# A nanobody against a Burkholderiaceae GTP cyclohydrolase

The nanobody covers a mostly helical surface of GTP cyclohydrolase from Burkholderiaceae, where charged side chains surround a patch of aromatic and aliphatic ones. Every structure and outcome here is a computer prediction, and no binding has been measured.

Target, possibly one domain of the enzyme: MLHIVISSYTPRSAELDARMPEHLAFLETYHRAGCFLLSGSKSTCDGGIVIAQTRTREELVEIMERDPLRRLGLLDYEIMGFAPNRRALALTEELFLSKGKMAQVLEHA

Starting nanobody: QVQLQESGGGLVQAGGSLRLSCAVSGITVSSAFMYWYRQAPGKQRELVAIILTSGTIGYADSAKGRFTISRDNTKNTVYLQMDNLKPEDTAVYYCNADTRTPSYWGQGTQVTVSS

The predicted pose of the binder on its target:
Amino acid sequence: MLHIVISSYTPRSAELDARMPEHLAFLETYHRAGCFLLSGSKSTCDGGIVIAQTRTREELVEIMERDPLRRLGLLDYEIMGFAPNRRALALTEELFLSKGKMAQVLEHA
Amino acid sequence: QVQLQESGGGLVQAGGSLRLSCAVSGITVSSAFMYWYRQAPGKQRELVAIILTSGTIGYADSAKGRFTISRDNTKNTVYLQMDNLKPEDTAVYYCNADTRTPSYWGQGTQVTVSS
């Protein structure tokens, strides 16, 4: 199971701008841990999208609640799970297979 | 009061192994996200491994296949087993506990890998 996280920032402010580097470091931590497969800005530039691979949605919630922007009330998010039943041939099985417990969900019914 | 104490660092030759320990007091290790970070001279601190409250584990690419994080709830201790060490693994290794309030850090333990 993969999850899409769609986040929205509060309206732009000096506080949001000052805290953005901490948010980016949070994303980098979970990218490095193998939990976040892809992330980027929404085309509207008022938030972001993350493709995440966790054992459960509840684990992803626990991770997202540690986002510095979320802790300060500067970010809200929604999570949608999906089964990656089809993929482009250029994507490797490594994107969909766990190399640790966080990523070991694609085989479960 | 929460305290984290790293140990097990030292000098080792390339290809060798070390086991780092993080002894925790003041909180239960299973109630926090537990991290190992490292910082080489002149570089930013970087994630090595994480173990979530659920027991789910994640590794940075540089650690996969060589390092193993584990948790012993009876000793309230987190470990980092480091195998097949390389000179680029030379760094101060830090334990970190995140209970959703400001995280707690240990003092660090030096790991030096000689070629």
């Amino acid at each position: 199971m993969l999850h899409i996280v769609i986040s929205s920032y509060t309206p732009r402010s000096a506080e949001l701008d000052a805290r953005m580097p901490e948010h980016l470091a949070f994303l980098e931590t979970y990218h490095r841990a193998g939990c976040f497969l892809l992330s980027g800005s929404k085309s509207t530039c008022d938030g972001g999208i993350v493709i995440a691979q966790t054992r459960t949605r509840e684990e992803l919630v626990e991770i997202m609640e540690r986002d510095p922007l979320r802790r300060l009330g500067l970010l809200d998010y929604e999570i949608m799970g999906f089964a990656p039943n089809r993929r482009a041939l250029a994507l490797t099985e490594e994107l969909f297979l766990s190399k640790g417990k966080m990523a070991q969900v694609l085989e479960h019914a | 009061q929460v305290q984290l104490q790293e140990s097990g660092g030292g000098l080792v030759q390339a290809g060798g192994s070390l086991r780092l320990s993080c002894a925790v007091s003041g909180i239960t290790v299973s109630s926090a996200f537990m991290y190992w970070y490292r910082q080489a001279p002149g570089k930013q601190r970087e994630l090595v491994a994480i173990i979530l409250t659920s027991g789910t584990i994640g590794y940075a690419d540089s650690a996969k296949g060589r390092f193993t994080i584990s948790r012993d709830n009876t000793k309230n201790t987190v470990y980092l087993q480091m195998d097949n060490l390389k000179p680029e693994d030379t760094a101060v290794y830090y334990c970190n506990a995140d209970t959703r309030t400001p995280s707690y850090w240990g003092q660090g333990t030096q790991v030096t890998v000689s070629s």

Residues are numbered sequentially along each chain, not by an antibody scheme. All mutations are in the binder, and each design is built on and compared with the template, the best design so far.

## 1. Arg100 to Gln

Mutating Arg100 to Gln in CDR3 brings a large predicted loss. The arginine forms a salt bridge with target Glu62 and rests against Glu65, although it also lies near the like-charged Arg66. With glutamine, no reliable complex emerges, suggesting that the positive charge helps in this template.

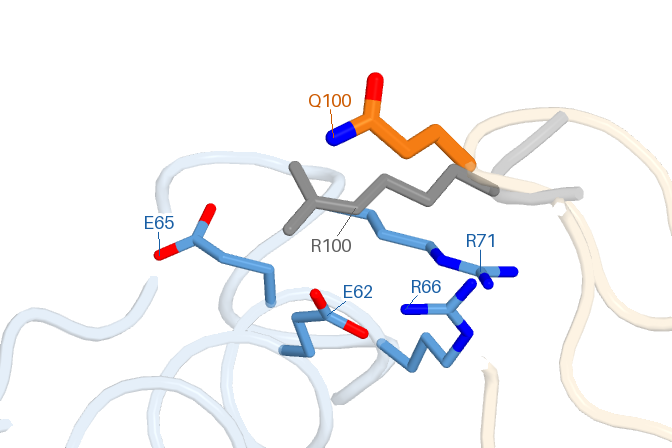
Arg100 to Gln near target Glu62, Glu65, Arg66 and Arg71, with the old side chain gray, the new one orange and target residues blue. In every panel, a dashed line is a polar contact in that particular model; the description keeps to bonds found in a majority of the models.

## 2. Tyr59 to Ser, Arg100 to Tyr

Tyr59 to Ser in CDR2, together with Arg100 to Tyr, gives a predicted loss and an uncertain pose. Tyr59 only grazes target Arg32 and Ala33, so the missing salt bridge to Glu62 is the likelier cause, though the two mutations cannot be separated.

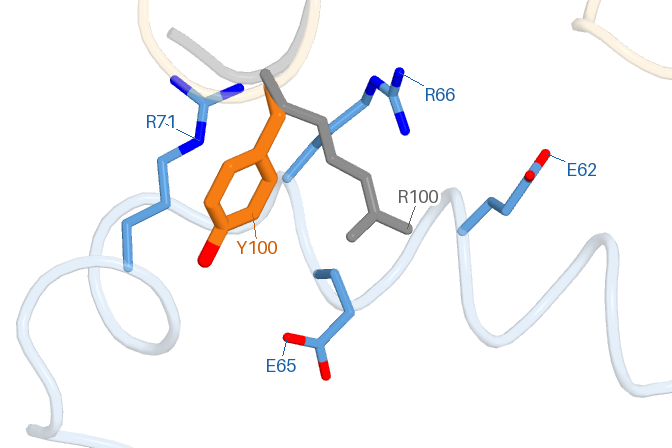
Arg100 to Tyr beside target Glu62, Glu65, Arg66 and Arg71.

## 3. Thr99 to Arg

Changing Thr99 to Arg in CDR3 leaves the prediction about level. The threonine has no steady contact, and the arginine merely brushes target Arg66. The starting sequence remains the template.

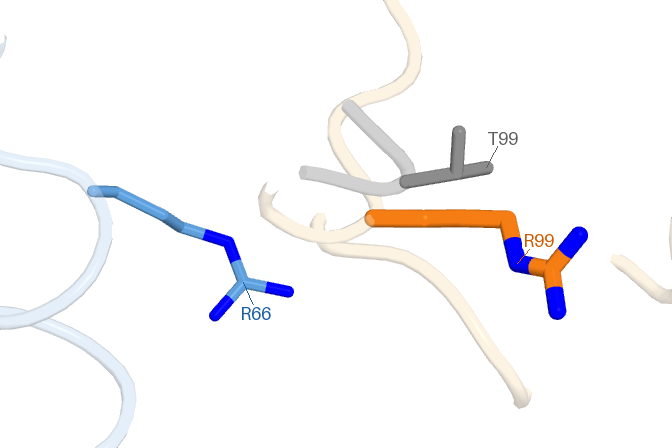
Thr99 to Arg with target Arg66.

## 4. Phe33 to Pro, Gly58 to Asp

A large predicted loss follows Phe33 to Pro in CDR1 and Gly58 to Asp in CDR2. The phenylalanine lies against target Glu62, Ile63 and Arg66, while the glycine just reaches target Ala33. The variant has no dependable pose. Proline may distort the backbone, or aspartate may be unwelcome beside a nonpolar surface.

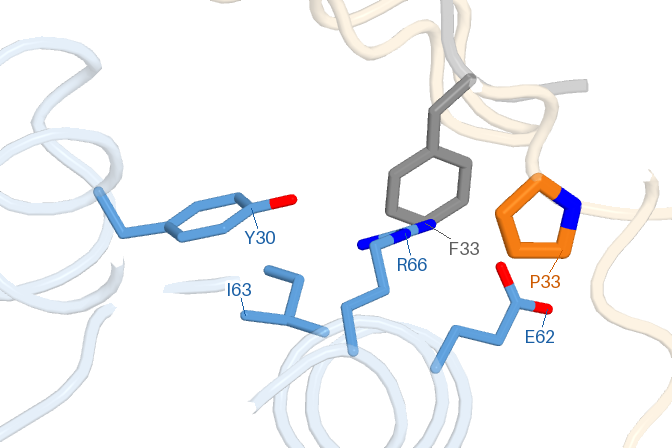
Phe33 to Pro among target Tyr30, Glu62, Ile63 and Arg66.

## 5. Phe33 to Ile, Ile57 to Thr

Phe33 to Ile, paired with Ile57 to Thr in CDR2, yields a predicted gain and becomes the template. Ile33 keeps the packing against target Glu62 and Arg66 but lets go of Ile63. Position 57 has no steady contact before or after.

Binder Thr53 now lies against target Glu62 and hydrogen bonds to it, including through a backbone bond. Two salt bridges disappear: binder Arg100 with target Glu62, and binder Asp98 with target Arg66. The smaller residue at 33 may let CDR2 settle closer, but neither mutation is tested alone.

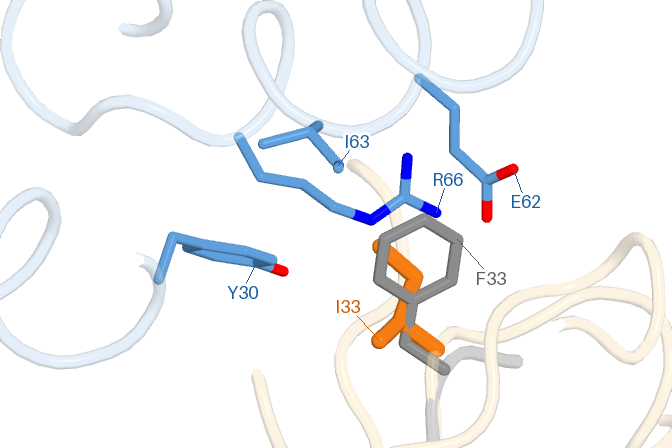
Phe33 to Ile among target Tyr30, Glu62, Ile63 and Arg66.

## 6. Thr56 to Asp

On its own, Thr56 to Asp in CDR2 causes a large predicted loss. The threonine hydrogen bonds to target Arg55 and Glu59 and sits against the latter. Aspartate cannot donate a hydrogen bond as the hydroxyl does, and it brings negative charge toward the glutamate, which may be why the pose becomes unreliable.

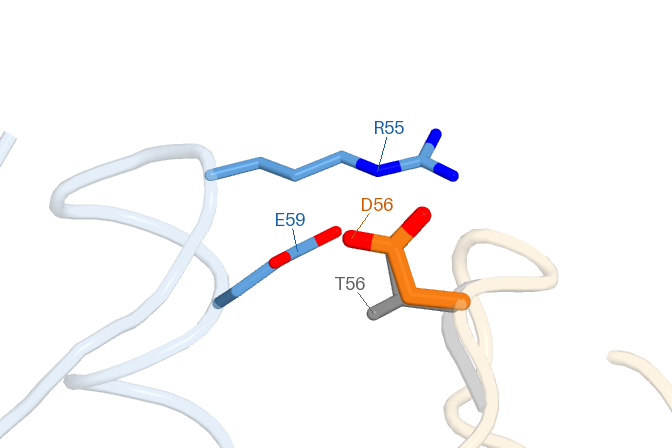
Thr56 to Asp, overlaid on the template's pose, with target Arg55 and Glu59.

## 7. Ile50 to Thr, Asp98 to Ala

Combining Ile50 to Thr in CDR2 with Asp98 to Ala in CDR3 produces a large predicted loss. Ile50 leans on target Tyr30. Asp98 forms a salt bridge with target Arg71 and meets Arg66 through packing and a backbone hydrogen bond. Less nonpolar surface at one site or the missing charge at the other could explain why no clear pose remains.

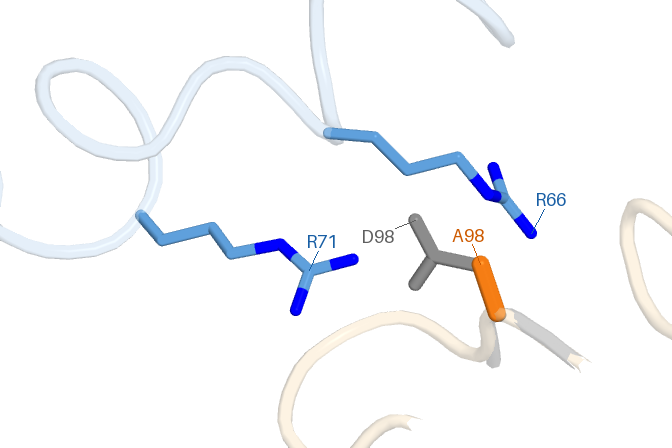
Asp98 to Ala, overlaid on the template's pose, with target Arg66 and Arg71.

## 8. Thr56 to Gln, Thr99 to Trp

Thr56 to Gln with Thr99 to Trp is a large predicted loss, with no trustworthy complex. Glutamine is neutral but may be too long to reproduce the threonine's bonds to target Arg55 and Glu59. In this template Thr99 makes a backbone hydrogen bond to target Arg71, which a bulky ring could disturb.

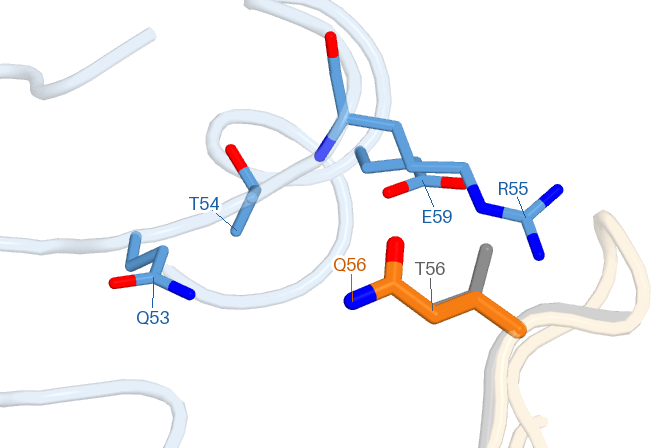
Thr56 to Gln, overlaid on the template's pose, near target Gln53, Thr54, Arg55 and Glu59.

## 9. Leu52 to Thr, Asp98 to Pro

The predicted loss is large for Leu52 to Thr in CDR2 plus Asp98 to Pro, and the binder's placement becomes uncertain. Leu52 covers target Glu59 and Ile63, a job for which threonine is probably too short and polar. Proline removes the charge that pairs with target Arg71 and also constrains CDR3.

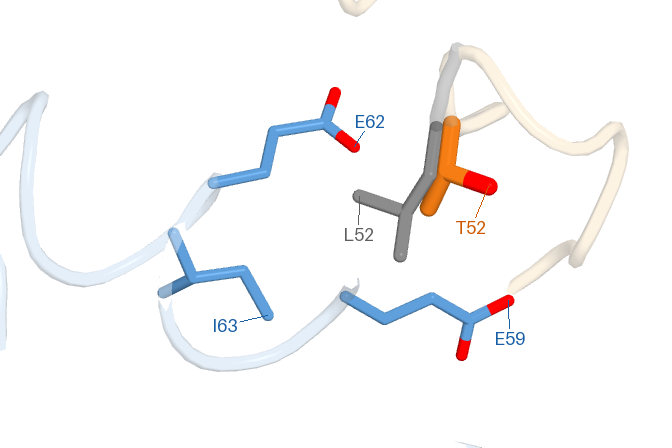
Leu52 to Thr, overlaid on the template's pose, with target Glu59, Glu62 and Ile63.

## 10. Thr53 to Ser, Pro102 to Gly

Thr53 to Ser in CDR2 and Pro102 to Gly in CDR3 deliver a predicted gain, and both enter the template. Serine preserves the hydrogen bonds to target Glu62 while giving up the threonine's packing. Pro102 has no steady contact, whereas the glycine grazes target Arg71. Binder Arg100 also comes away from target Glu65. These contacts do not explain the gain, though a more flexible CDR3 might contribute.

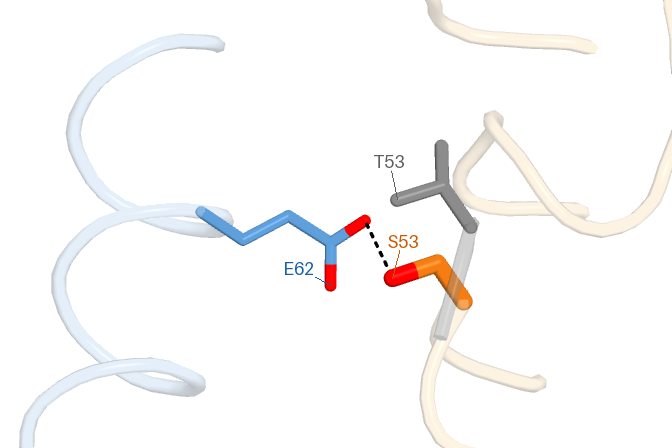
Thr53 to Ser beside target Glu62.

## 11. Ile33 to Tyr, Tyr35 to Leu

Two CDR1 mutations, Ile33 to Tyr and Tyr35 to Leu, result in a large predicted loss. Tyr33 reaches more of the target, adding Tyr30 and Ile63 to Glu62 and Arg66. Leu35, however, loses the hydrogen bond and packing with target Tyr30 and only skims Thr29.

Binder Arg100 regains target Glu62 and Glu65, but CDR2 loosens. Ile50 leaves target Ala33, Leu52 leaves target Ile63, and Ser53 loses its backbone bond to target Glu62. The new contacts apparently do not make up for those surrendered.

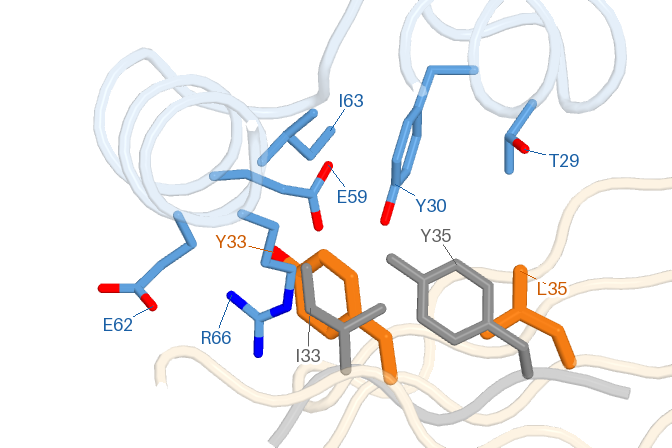
Ile33 to Tyr and Tyr35 to Leu among target Thr29, Tyr30, Glu59, Glu62, Ile63 and Arg66.

## 12. Thr57 to Ile, Asp98 to Glu

Reverting Thr57 to Ile while mutating Asp98 to Glu leads to a large predicted loss and an unresolved pose. Thr57 has no steady contact. Glutamate keeps the charge at 98, so if that position is responsible, the extra length probably fits poorly against target Arg66 and Arg71.

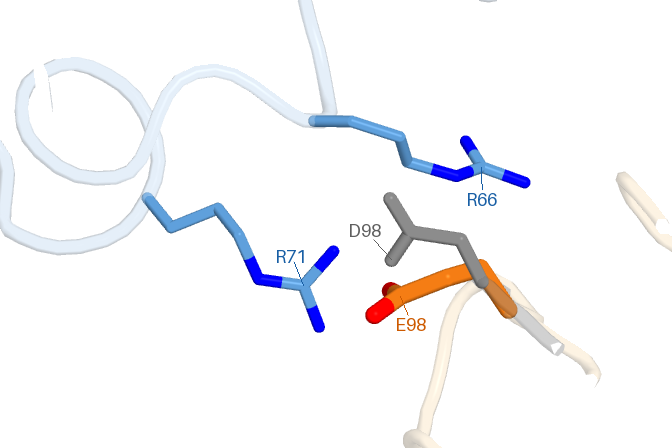
Asp98 to Glu with target Arg66 and Arg71.

## 13. Ala32 to Tyr, Ile33 to Gly

In CDR1, Ala32 to Tyr and Ile33 to Gly incur a large predicted loss, leaving no credible pose. The alanine hardly reaches target Glu62, and a ring there might crowd the interface. Glycine removes the side chain that lies against target Glu62 and Arg66.

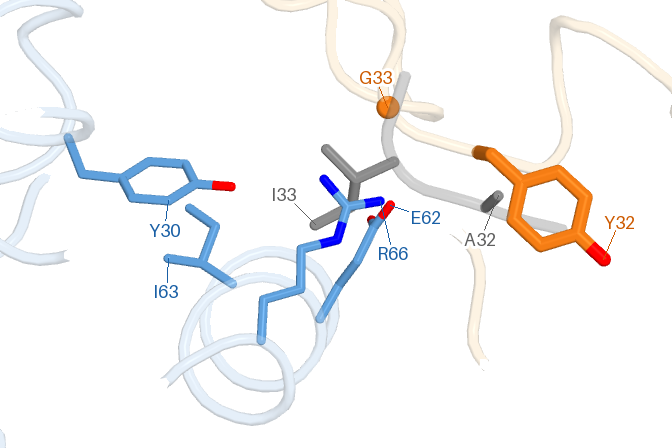
Ile33 to Gly and Ala32 to Tyr near target Tyr30, Glu62, Ile63 and Arg66.

## 14. Tyr35 to Asp, Arg100 to Val

Tyr35 to Asp alongside Arg100 to Val also registers a large predicted loss, without a settled complex. Arg100 now only brushes target Arg66 and Arg71, while Tyr35 both packs against and hydrogen bonds to target Tyr30. Trading that ring for a short, charged group is the more evident cost, although valine may share the blame.

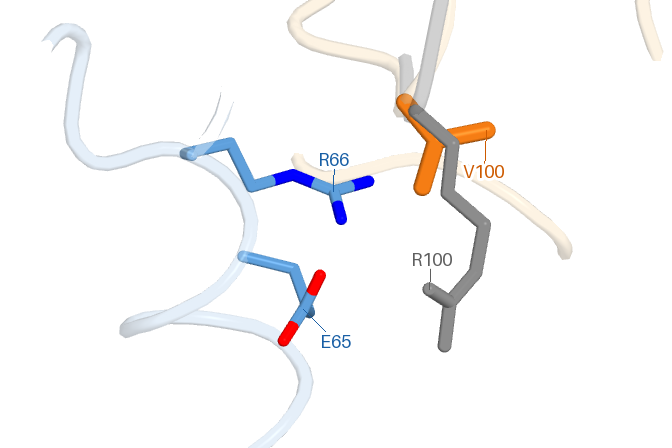
Arg100 to Val near target Glu65 and Arg66.

## 15. Thr99 to Arg

Repeated in the current template, Thr99 to Arg makes essentially no predicted difference and is not kept. Both residues form the same backbone hydrogen bond to target Arg71, a contact that needs no particular side-chain group.

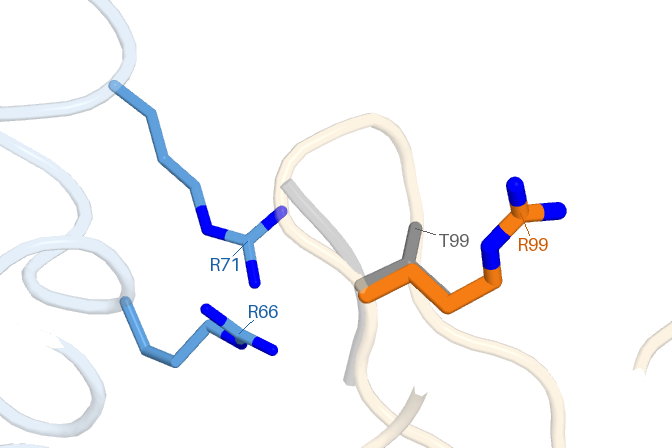
Thr99 to Arg with target Arg66 and Arg71.

## 16. Ile33 to Leu, Arg100 to Leu

Ile33 to Leu and Arg100 to Leu together give a large predicted loss and a doubtful pose. Leucine branches differently from isoleucine and may fit less well against target Glu62 and Arg66. Alternatively, Arg100 may matter more than its faint contacts suggest, since every design that replaces it fares worse.

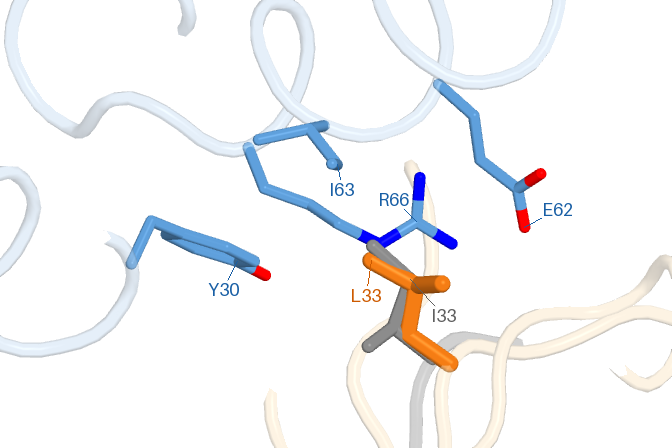
Ile33 to Leu among target Tyr30, Glu62, Ile63 and Arg66.

## 17. Thr57 to Asp

With Thr57 to Asp, the prediction is about unchanged. Where threonine has no steady contact, aspartate forms backbone-to-backbone hydrogen bonds with target Lys101 and Met102 and rests on Lys101. Binder Thr56, Tyr59 and Lys64 also meet target Lys101, Gly100 and Lys99, respectively. This wider footprint brings no evident benefit, so the template keeps threonine.

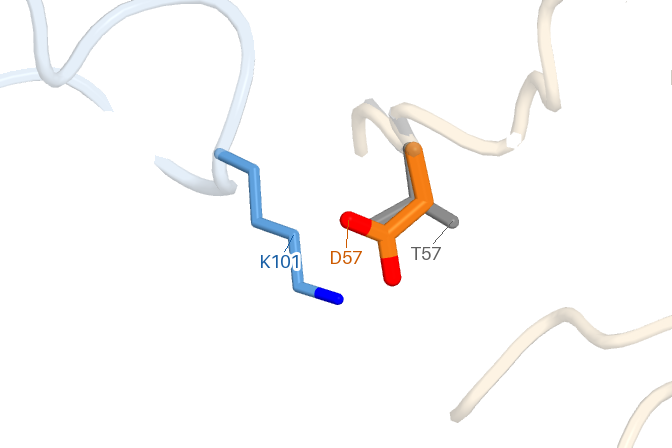
Thr57 to Asp beside target Lys101.

## 18. Asp98 to Glu, Thr99 to Tyr

Asp98 to Glu with Thr99 to Tyr shows a large predicted loss, and no convincing pose forms. Both original residues engage target Arg71, and Asp98 also holds Arg66. The result echoes design 12, suggesting that length matters at 98, but the ring at 99 could also interfere, as in design 8.

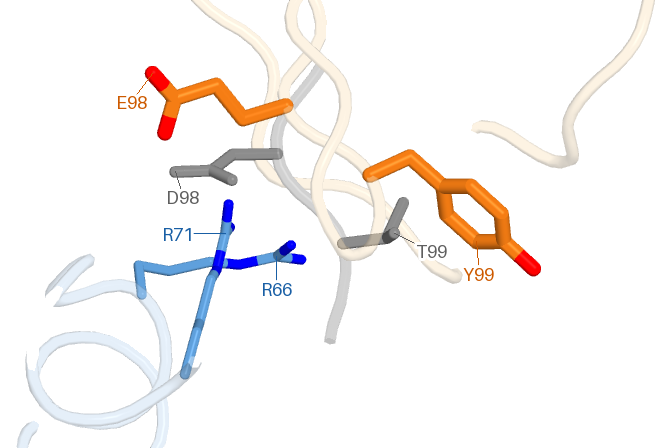
Asp98 to Glu and Thr99 to Tyr with target Arg66 and Arg71.

## 19. Gly58 to Phe

Gly58 to Phe achieves a predicted gain and becomes the template. Glycine scarcely reaches target Ala33, whereas the phenyl ring lies against both Ala33 and Cys35. The gain belongs to this single mutation and probably comes from covering exposed nonpolar surface, which the aspartate in design 4 would not suit.

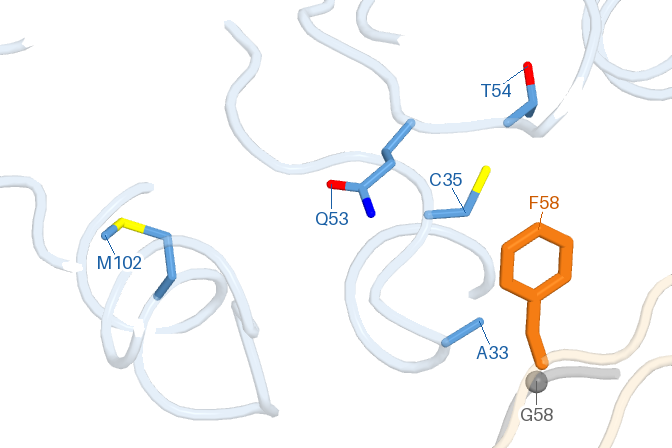
Gly58 to Phe near target Ala33, Cys35, Gln53, Thr54 and Met102.

## What this target wants

Design 19 is the best overall, with a confidently modelled interface and a large predicted gain over the start. It carries Phe33 to Ile, Thr53 to Ser, Ile57 to Thr, Gly58 to Phe and Pro102 to Gly.

Final nanobody: QVQLQESGGGLVQAGGSLRLSCAVSGITVSSAIMYWYRQAPGKQRELVAIILSSGTTFYADSAKGRFTISRDNTKNTVYLQMDNLKPEDTAVYYCNADTRTGSYWGQGTQVTVSS

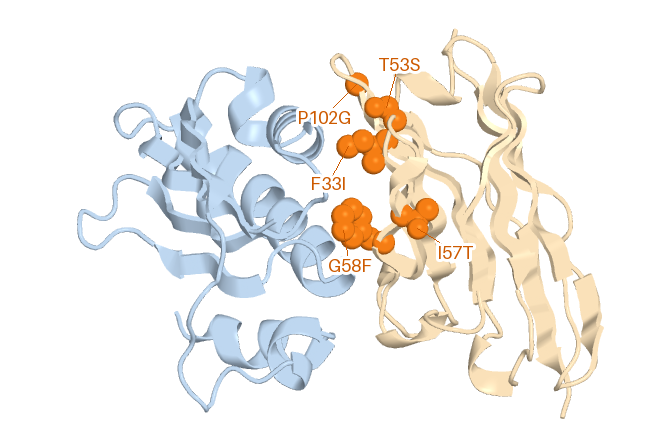
The final complex, with the target pale blue, the binder pale orange and side chains that differ from the start as orange spheres.

The predictions favor nonpolar cover for the target's patch around Tyr30, Ala33, Cys35 and Ile63. Binder Ile33, framework Leu47, Ile50, Leu52 and Phe58 supply it, and Tyr35 adds a ring that also hydrogen bonds to target Tyr30. Of these, only Phe58 is supported by a single mutation.

Along the charged edge, the predictions favor short hydroxyl side chains: binder Ser53 at target Glu62, Ser54 at Glu59, and Thr56 between Arg55 and Glu59. Target Arg66 and Arg71 appear to want a short acid, binder Asp98, with the backbone of Thr99 alongside.

They argue against an acid at binder position 56 and against replacing Arg100. Less directly, because those mutations come in pairs, they disfavor replacing Tyr35 or Asp98, shrinking Ile50 or Leu52, and placing rings at 99. Reaching toward the target's Lys99 to Met102 stretch adds contacts without a predicted gain.